An antibody Fv against a sulfurtransferase

The binder covers one face of a helix and the neighboring loops on a sulfurtransferase from a Paracoccaceae bacterium, a surface mixing nonpolar side chains with charged ones. Every structure and binding outcome here comes from a model's prediction, and none from an assay.

Target: MGNASGFCVTEALPQEAWSELSSRQSACLVDVRTKEEWTFVGVPNLESLGKKVIFVEWQEYPRMSYNPSFVDRLMEEIGEQPVDDLYFICRSGVRSMEAAHVVSSHLSSLGKKIRCVNVAEGFEGTLNMEKHRGGHSGWKARNLAWYQY

Starting Fv: VH: EVQLQESGPSLVKPSQTLSLTCSVTGDPIRLLDISWIRKFPGNKLEYMGYIDDDGDTSYHPSLKSRISITRDTSKNQHYLQLSSVTTEDTATYYCANSYLDYWGEGTLVTVSA VL: DIVLTQSPATLSVTPGDSVSLSCRASQSIIVLLHWYQQKSHESPRLLIKYASFSVSGIPSRFSGSGSGTDFTLSINSVETEDFGMYFCQQNYSTSQTFGGGTKLEIK

Structure prediction before any mutation:
């Protein structure tokens, strides 16, 4: 299960991602939502795991156009730290899936063996019948640590 | 398993509004992001637009003045309306999920006097 | 709009031949390029996602490569069921577009 270069992008539910982030020192979480979403919706909180979330926008508000600096900024945020797994999270899993594939292709072109994993359901999950998020699926609905600004 | 099915009239007169329904079964919560695509005679595909999980829409610029994509989440249905049609709107119309990996069977709509 | 130019328009081959289909984008789309097959009277079928990633249920003879503006779909040892239309599609822009298609036909 992979591409022509032998890399693949996998998925994990939020609680599975939490478990891996807890147990694996070289696993990192990347939040690819917009700055506005981080500010007003809230963000994952990894303080109890001794980790920080990496924040790099995949798309930029208000037009939601692709951020051309995304890969460069992510590599800069990672720096020299040892990373074996990158977990990508957005609102509901769509943007983060795209980001995971782009990063996986980039890392493969550099010969790096880093797994890229999409956090299925995302931070807020999908809308319910009343157009509310956060009650049915996602990081918040799974009662994982987060905070609002 | 996710299934998508288009329905609506197969013949529409010029200047009328084309109205189609996409019915979603299987895992409807994950398919609130629905795209509409059409295939013209001659095998040309055109992405028409989508409605995302917020209910926000994005439309192809050439259609923006004539197109409306809406949904009714209580019925797991999405709707396409295209106003002021001409014979150039004759095409097979598809609905698909946001990843374009689940497609409906398509429905041919002919615009003819 | 981002224009995707596919070439050749028609490719005539004998089963067993290996072939390459080209898709060129009018600007860089990094790897946000996807390949579809459409046979007569069927809906499009996703073959390759994100330029080079395999799709479950698709035969391994299909592979994709490229990034930026130049992309290739390769079919190693064409089989009789492979004849039909092939399209590339980009979702780099919210105004998503398809290429004009390549018809793969029996020689």
């Amino acid at each position: 299960m992979g591409n022509a270069s032998g890399f693949c992008v996998t998925e994990a539910l939020p609680q599975e991602a939490w478990s891996e982030l807890s147990s694996r020192q070289s696993a990192c979480l990347v939040d690819v939502r917009t700055k506005e979403e981080w500010t007003f919706v809230g963000v994952p909180n990894l303080e109890s795991l001794g980790k920080k979330v990496i924040f790099v926008e995949w798309q930029e508000y208000p037009r939601m156009s692709y951020n051309p600096s995304f890969v460069d900024r992510l590599m800069e945020e990672i720096g020299e730290q040892p990373v074996d797994d990158l977990y990508f999270i957005c609102r509901s899993g769509v943007r983060s899936m795209e980001a995971a594939h782009v990063v996986s292709s980039h890392l493969s072109s550099l010969g790096k063996k880093i797994r890229c994993v999409n956090v299925a359901e995302g931070f807020e999950g999908t809308l319910n019948m009343e157009k509310h998020r956060g009650g049915h699926s996602g990081w918040k609905a799974r009662n994982l640590a987060w905070y609002q600004y | 398993e996710v299934q998508l099915q288009e329905s609506g009239p197969s013949l529409v007169k010029p200047s009328q509004t084309l109205s189609l329904t996409c019915s979603v079964t299987g895992d409807p919560i994950r398919l609130l992001d629905i795209s509409w695509i059409r295939k013209f005679p001659g095998n040309k595909l055109e992405y028409m637009g989508y409605i995302d999980d917020d209910g926000d829409t994005s439309y192809h610029p050439s259609l923006k003045s004539r197109i409306s994509i809406t949904r009714d989440t209580s019925k797991n249905q999405h709707y396409l309306q295209l106003s002021s049609v001409t014979t150039e709107d004759t095409a097979t119309y598809y609905c698909a999920n946001s990843y374009l990996d689940y497609w409906g069977e398509g429905t041919l709509v002919t615009v003819s006097a | 709009d981002i224009v995707l130019t596919q070439s050749p328009a028609t490719l005539s081959v004998t089963p067993g031949d290996s072939v390459s289909l080209s898709c060129r984008a009018s600007q860089s789309i990094i790897v946000l390029l996807h390949w579809y097959q459409q046979k007569s009277h069927e809906s499009p079928r996703l073959l390759i996602k994100y330029a080079s990633f395999s799709v479950s249920g698709i035969p391994s003879r299909f592979s994709g490569s490229g990034s930026g503006t130049d992309f290739t779909l390769s079919i190693n040892s064409v089989e009789t069921e492979d004849f039909g239309m092939y399209f590339c599609q980009q979702n780099y822009s919210t105004s998503q577009t398809f290429g004009g298609g390549t018809k793969l036909e029996i020689k």

Numbering is sequential along each chain. Binder residues are marked VH or VL, and unmarked residues belong to the target. At the start, VL lies against the helix from E98 to S105 and the loop residue Y66. VH Y99 rests on M97, while VH D53 and VH D54 form salt bridges with R133, the latter also with R91. Each variant is made from the running best, initially the starting design, and compared with it.

1. Q: VL Y50 lies against E98 and H101, and VL Y92 against Y66. What follows from Y to A at position 50 and Y to M at position 92? A: Predicted affinity falls, and the starting design stays. The model cannot place the variant reliably. Losing broad aromatic surfaces probably costs packing, though either mutation could be responsible.

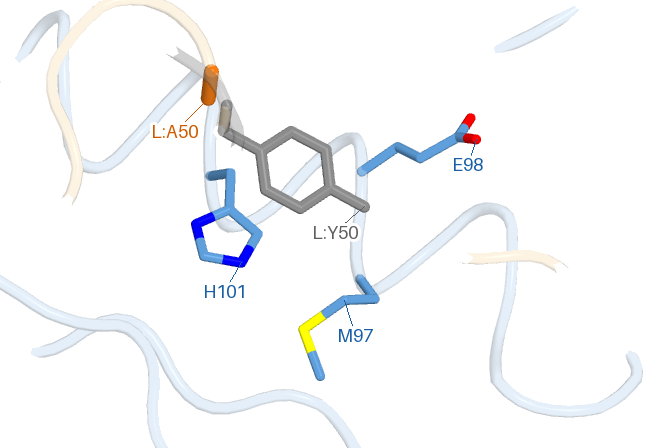
Y to A at VL position 50 near M97, E98 and H101, with the old side chain gray, the new one orange and target residues blue. Each close-up shows one of several predicted models, with close polar atoms joined by dashes; the text counts only contacts that most of the models share.

2. Q: VL I30 touches Y66 and V102, and VL Y50 touches E98 and H101. How do I to L at position 30 and Y to P at position 50 fare? A: The calculation disfavors the pair, which is dropped. No dependable pose emerges. Proline removes the ring and restricts the backbone, making it a likelier culprit than the conservative leucine.

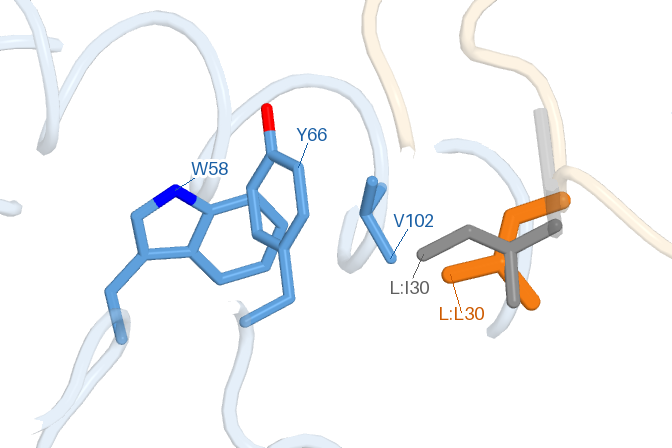
I to L at VL position 30, with W58, Y66 and V102.

3. Q: VH I29 has no steady target contact, while VL V31 sits against V102 and S105. What about I to M at VH position 29 with V to A at VL position 31? A: Predicted affinity falls, so neither is kept. The placement is uncertain. Alanine may be too short to reach the helix, although the methionine could also disturb its own loop.

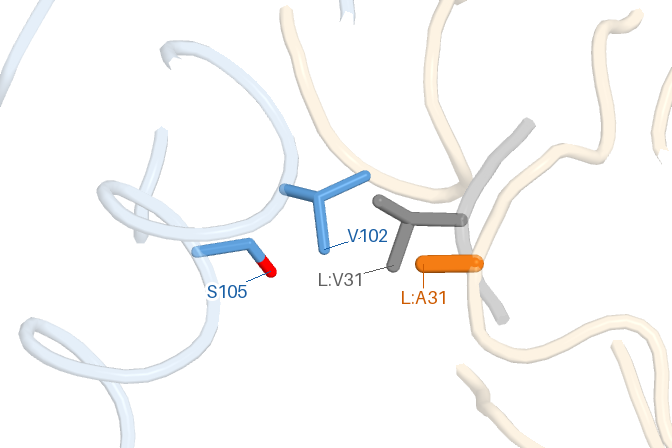
V to A at VL position 31, beside V102 and S105.

4. Q: What happens with V to I at VL position 31, the residue touching V102 and S105? A: Predicted affinity rises sharply, and this becomes the running best. VL I31 packs against V102 but not S105. VL L32 moves from W58 and V102 to Y66, VH D54 gains contact with L127, and VL S54 loses a backbone-to-backbone hydrogen bond with G2. Isoleucine keeps valine's branch near the backbone and adds a carbon, which plausibly seats the loop better on the nonpolar V102.

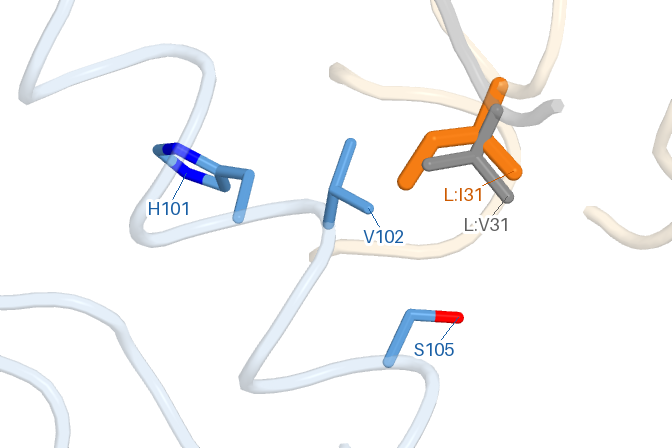
V to I at VL position 31, with H101, V102 and S105.

5. Q: VH I29 now grazes E121, and VL Y92 rests on Y66 and hydrogen-bonds to it through the backbone. What comes of I to S at VH position 29 and Y to F at VL position 92? A: Predicted affinity is about level, and the running best stands. The serine has no steady contact, and VL F92 still packs on Y66, without the hydrogen bond. The ring appears to matter more than its hydroxyl.

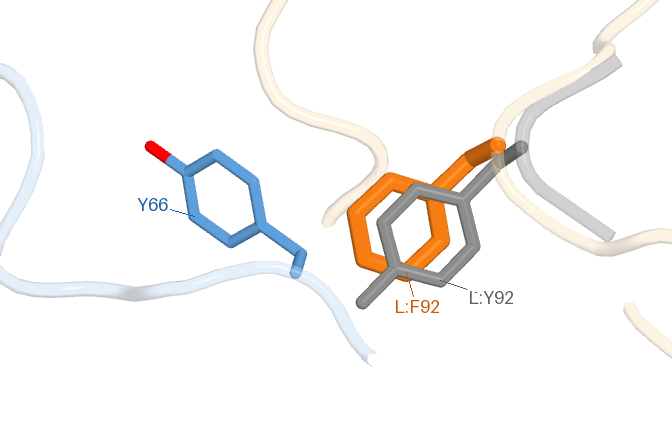
Y to F at VL position 92, next to Y66.

6. Q: VL Y50 covers E98 and H101, and VL F53 covers H101, S104 and S105. How does the Fv take Y to D at position 50 and F to Y at position 53? A: The calculation strongly disfavors this variant, and it is discarded. It has no reliable pose. Aspartate gives up the ring and would put negative charge near E98, a likely penalty, though the tyrosine may contribute.

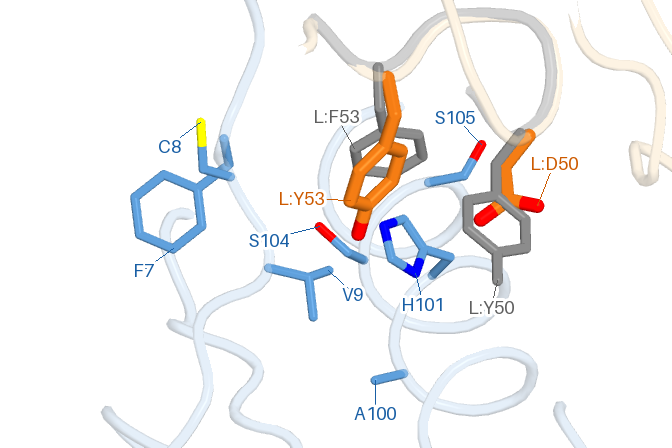
F to Y at position 53 and Y to D at position 50 of VL, overlaid on the earlier pose, with target residues including F7, H101 and S104.

7. Q: VH D33 makes no steady contact with the target. What does D to Y at position 33 do? A: Predicted affinity falls steeply, so the aspartate stays. The model finds no convincing placement, and contacts do not explain the loss. A bulky ring might crowd the interface or reshape nearby binder loops.

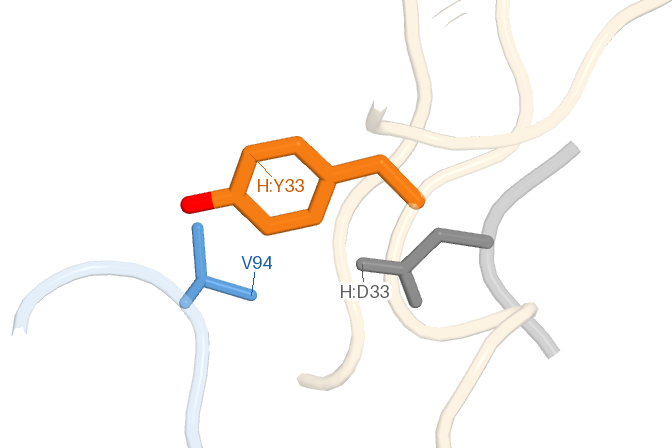
D to Y at VH position 33, with V94.

8. Q: VL L32 packs against Y66 and E98, and VL Y92 also holds Y66. What results from L to F at position 32 with Y to F at position 92? A: The pair is heavily disfavored by the calculation and left behind. Its pose is unresolved. Since variant 5 tolerated VL F92, suspicion falls on VL F32, whose rigid ring may not fit the leucine's space.

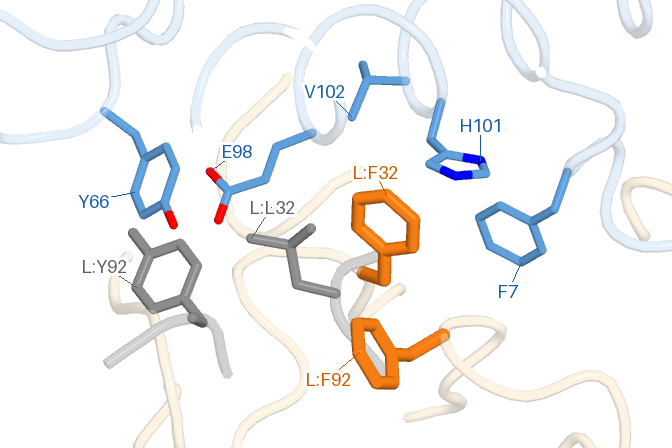
L to F at position 32 and Y to F at position 92 of VL, with target residues including Y66, E98 and V102.

9. Q: Neither VH S98 nor VH L100 steadily touches the target. What follows from S to L at position 98 and L to R at position 100? A: Predicted affinity rises, and both mutations enter the running best. VH R100 forms a salt bridge with E11, which VH R30 gives up. VH L98 makes no steady contact, while VH Y99 gains packing on V94. The new charge pairing may anchor the loop, but the leucine could also help shape it.

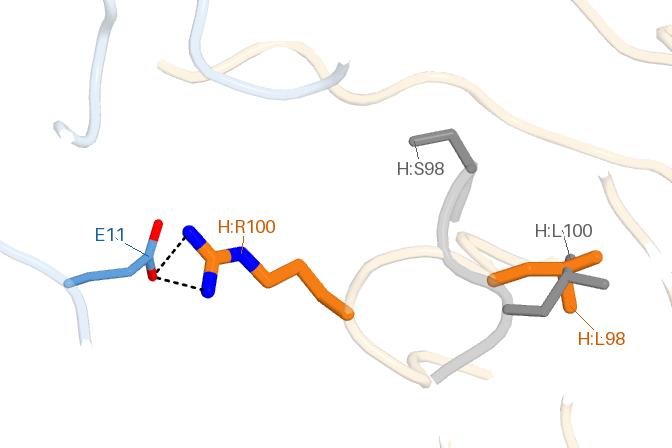
L to R at position 100 and S to L at position 98 of VH, with E11 and the old binder overlaid on the new pose.

10. Q: VL Y92 meets Y66 with its ring and a backbone hydrogen bond. What does Y to F at position 92 do alone? A: The calculation has no clear preference, so the tyrosine remains. VL F92 keeps both interactions, VL I30 gains packing on Y66, and VL S52 gains a backbone-to-backbone hydrogen bond with A4. The hydroxyl seems dispensable, and extra contacts need not improve a prediction.

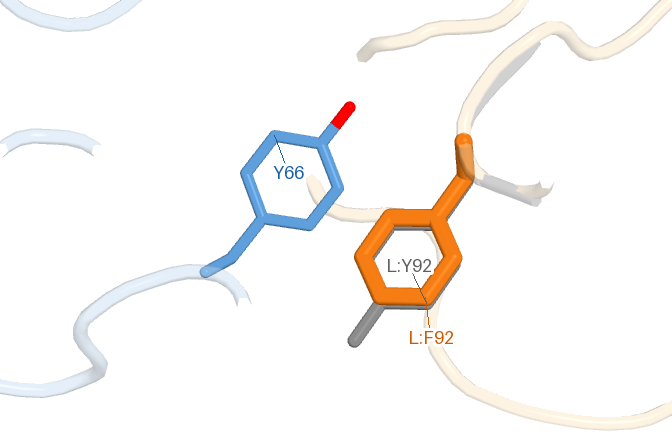
Y to F at VL position 92, alongside Y66.

11. Q: VL F53 lies over H101, S104 and S105. How does F to Y at position 53 fare alone? A: Predicted affinity falls, and the phenylalanine is retained. VL Y53 packs on H101 and hydrogen-bonds to S104 and the backbone of H101 and S105. VL I30 gains contact with Y66 and VL N91 a hydrogen bond to E98, but VL L32 loses its packing on both, and VL Y92 loses its backbone bond to Y66. Accommodating the hydroxyl apparently costs more than its bonds repay.

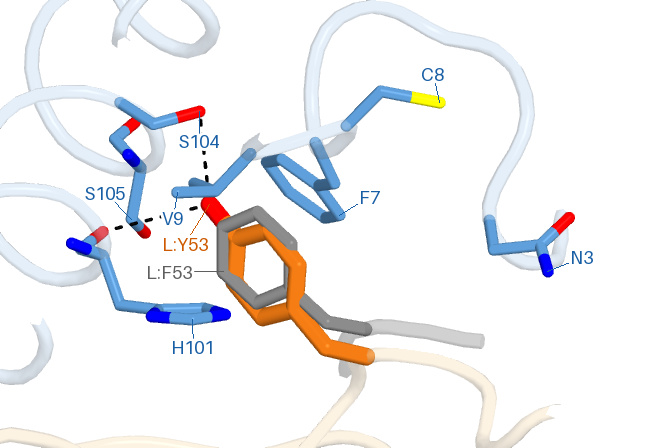
F to Y at VL position 53, with target residues including H101, S104 and S105.

12. Q: VL I31 now touches H101 and V102, and VL Y50 touches M97, E98 and H101. What about I to L at position 31 and Y to F at position 50? A: The calculation disfavors this variant, leaving the running best unchanged. VL F50 keeps the same partners, while VL L31 holds V102 but loses H101. Leucine's different branching may fit the helix less well, though the missing hydroxyl could matter too.

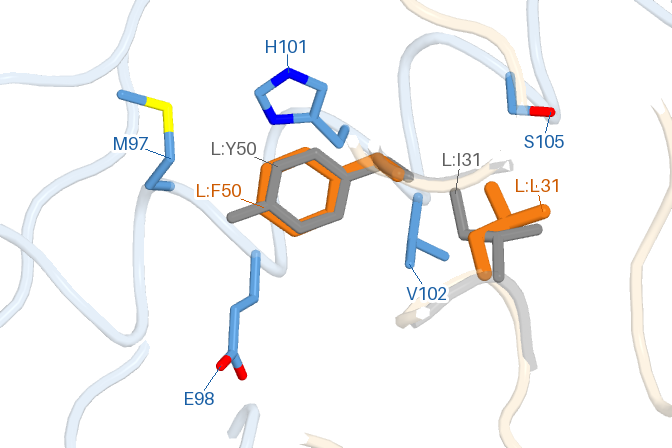
Y to F at position 50 and I to L at position 31 of VL, with M97, E98, H101, V102 and S105.

13. Q: VL N91 only brushes Y66 and E98, and VL T94 has no steady contact. What comes of N to S at position 91 and T to K at position 94? A: The pair is favored by the calculation and becomes the running best. The serine brushes the same residues, and the lysine finds no steady partner. Contacts do not account for the gain, and neither mutation can be credited alone.

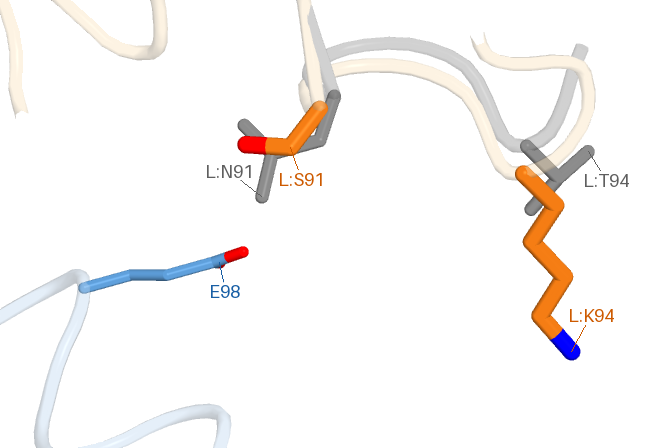
N to S at position 91 and T to K at position 94 of VL, with E98.

14. Q: VL L32 rests on Y66 and E98, while VL S52 grazes N3 and A4. What happens with L to G at position 32 and S to F at position 52? A: Predicted affinity drops a long way, and both are rejected. No trustworthy pose is found. Glycine probably leaves a gap and loosens the loop, while phenylalanine may crowd the target's N-terminal segment.

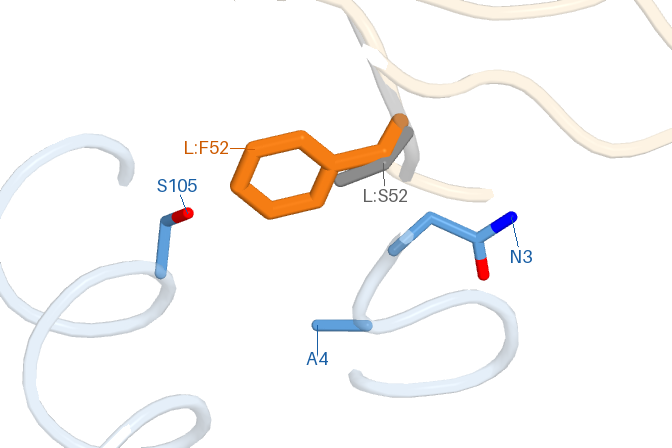
S to F at VL position 52, overlaid on the earlier pose, with N3, A4 and S105.

15. Q: VH Y99 packs against V94 and M97 and hydrogen-bonds to the backbone of G93, while VL F53 covers H101, S104 and S105. How do Y to E at VH position 99 and F to L at VL position 53 fare? A: The calculation strongly disfavors them, and neither is kept. The pose shifts, with VH E99 only skimming V94 and VL L53 lying against F7 and H101. The salt bridge from VH R100 to E11 and the backbone bond from VL Y92 to Y66 are lost. Glutamate probably suits this nonpolar patch poorly, though the leucine may share the blame.

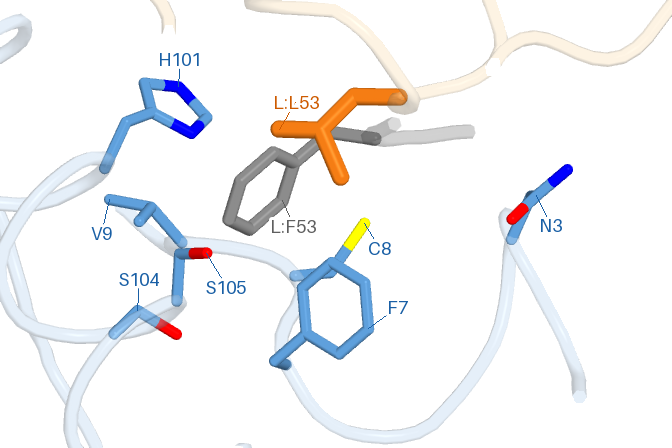
F to L at VL position 53, with target residues including F7, H101, S104 and S105.

The best design overall is variant 13, with predicted affinity far above the start and a confidently modelled interface. It carries VH L98, VH R100, VL I31, VL S91 and VL K94.

Final Fv: VH: EVQLQESGPSLVKPSQTLSLTCSVTGDPIRLLDISWIRKFPGNKLEYMGYIDDDGDTSYHPSLKSRISITRDTSKNQHYLQLSSVTTEDTATYYCANLYRDYWGEGTLVTVSA VL: DIVLTQSPATLSVTPGDSVSLSCRASQSIIILLHWYQQKSHESPRLLIKYASFSVSGIPSRFSGSGSGTDFTLSINSVETEDFGMYFCQQSYSKSQTFGGGTKLEIK

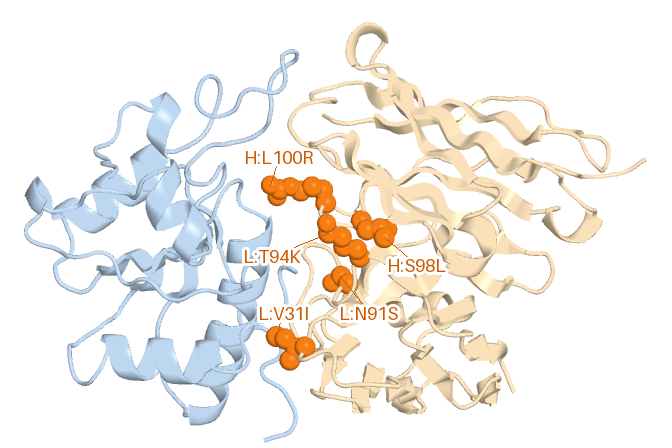
The final complex, with the target pale blue, the binder pale orange and side chains that differ from the start as orange spheres.

The predictions favor nonpolar and aromatic cover along this target's helix. Isoleucine at VL position 31, against H101 and V102, gives the clearest single gain. Phenylalanine is preferred to tyrosine at VL position 53, and either ring serves at VL position 92 beside Y66. Tyrosines at VL position 50 and VH position 99, and leucine at VL position 32, also appear worth keeping, although they were only changed in pairs.

In the loops and strand nearby, the favored design matches charges: VH R100 meets E11, and the aspartates at VH positions 53 and 54, never varied, meet the target's arginines R133 and R91. The predictions argue against tyrosine at VH position 33 and, more tentatively, against replacing the helix-facing rings with small or acidic side chains or greatly resizing VL L32. They also discourage adding hydrogen bonds at the expense of packing.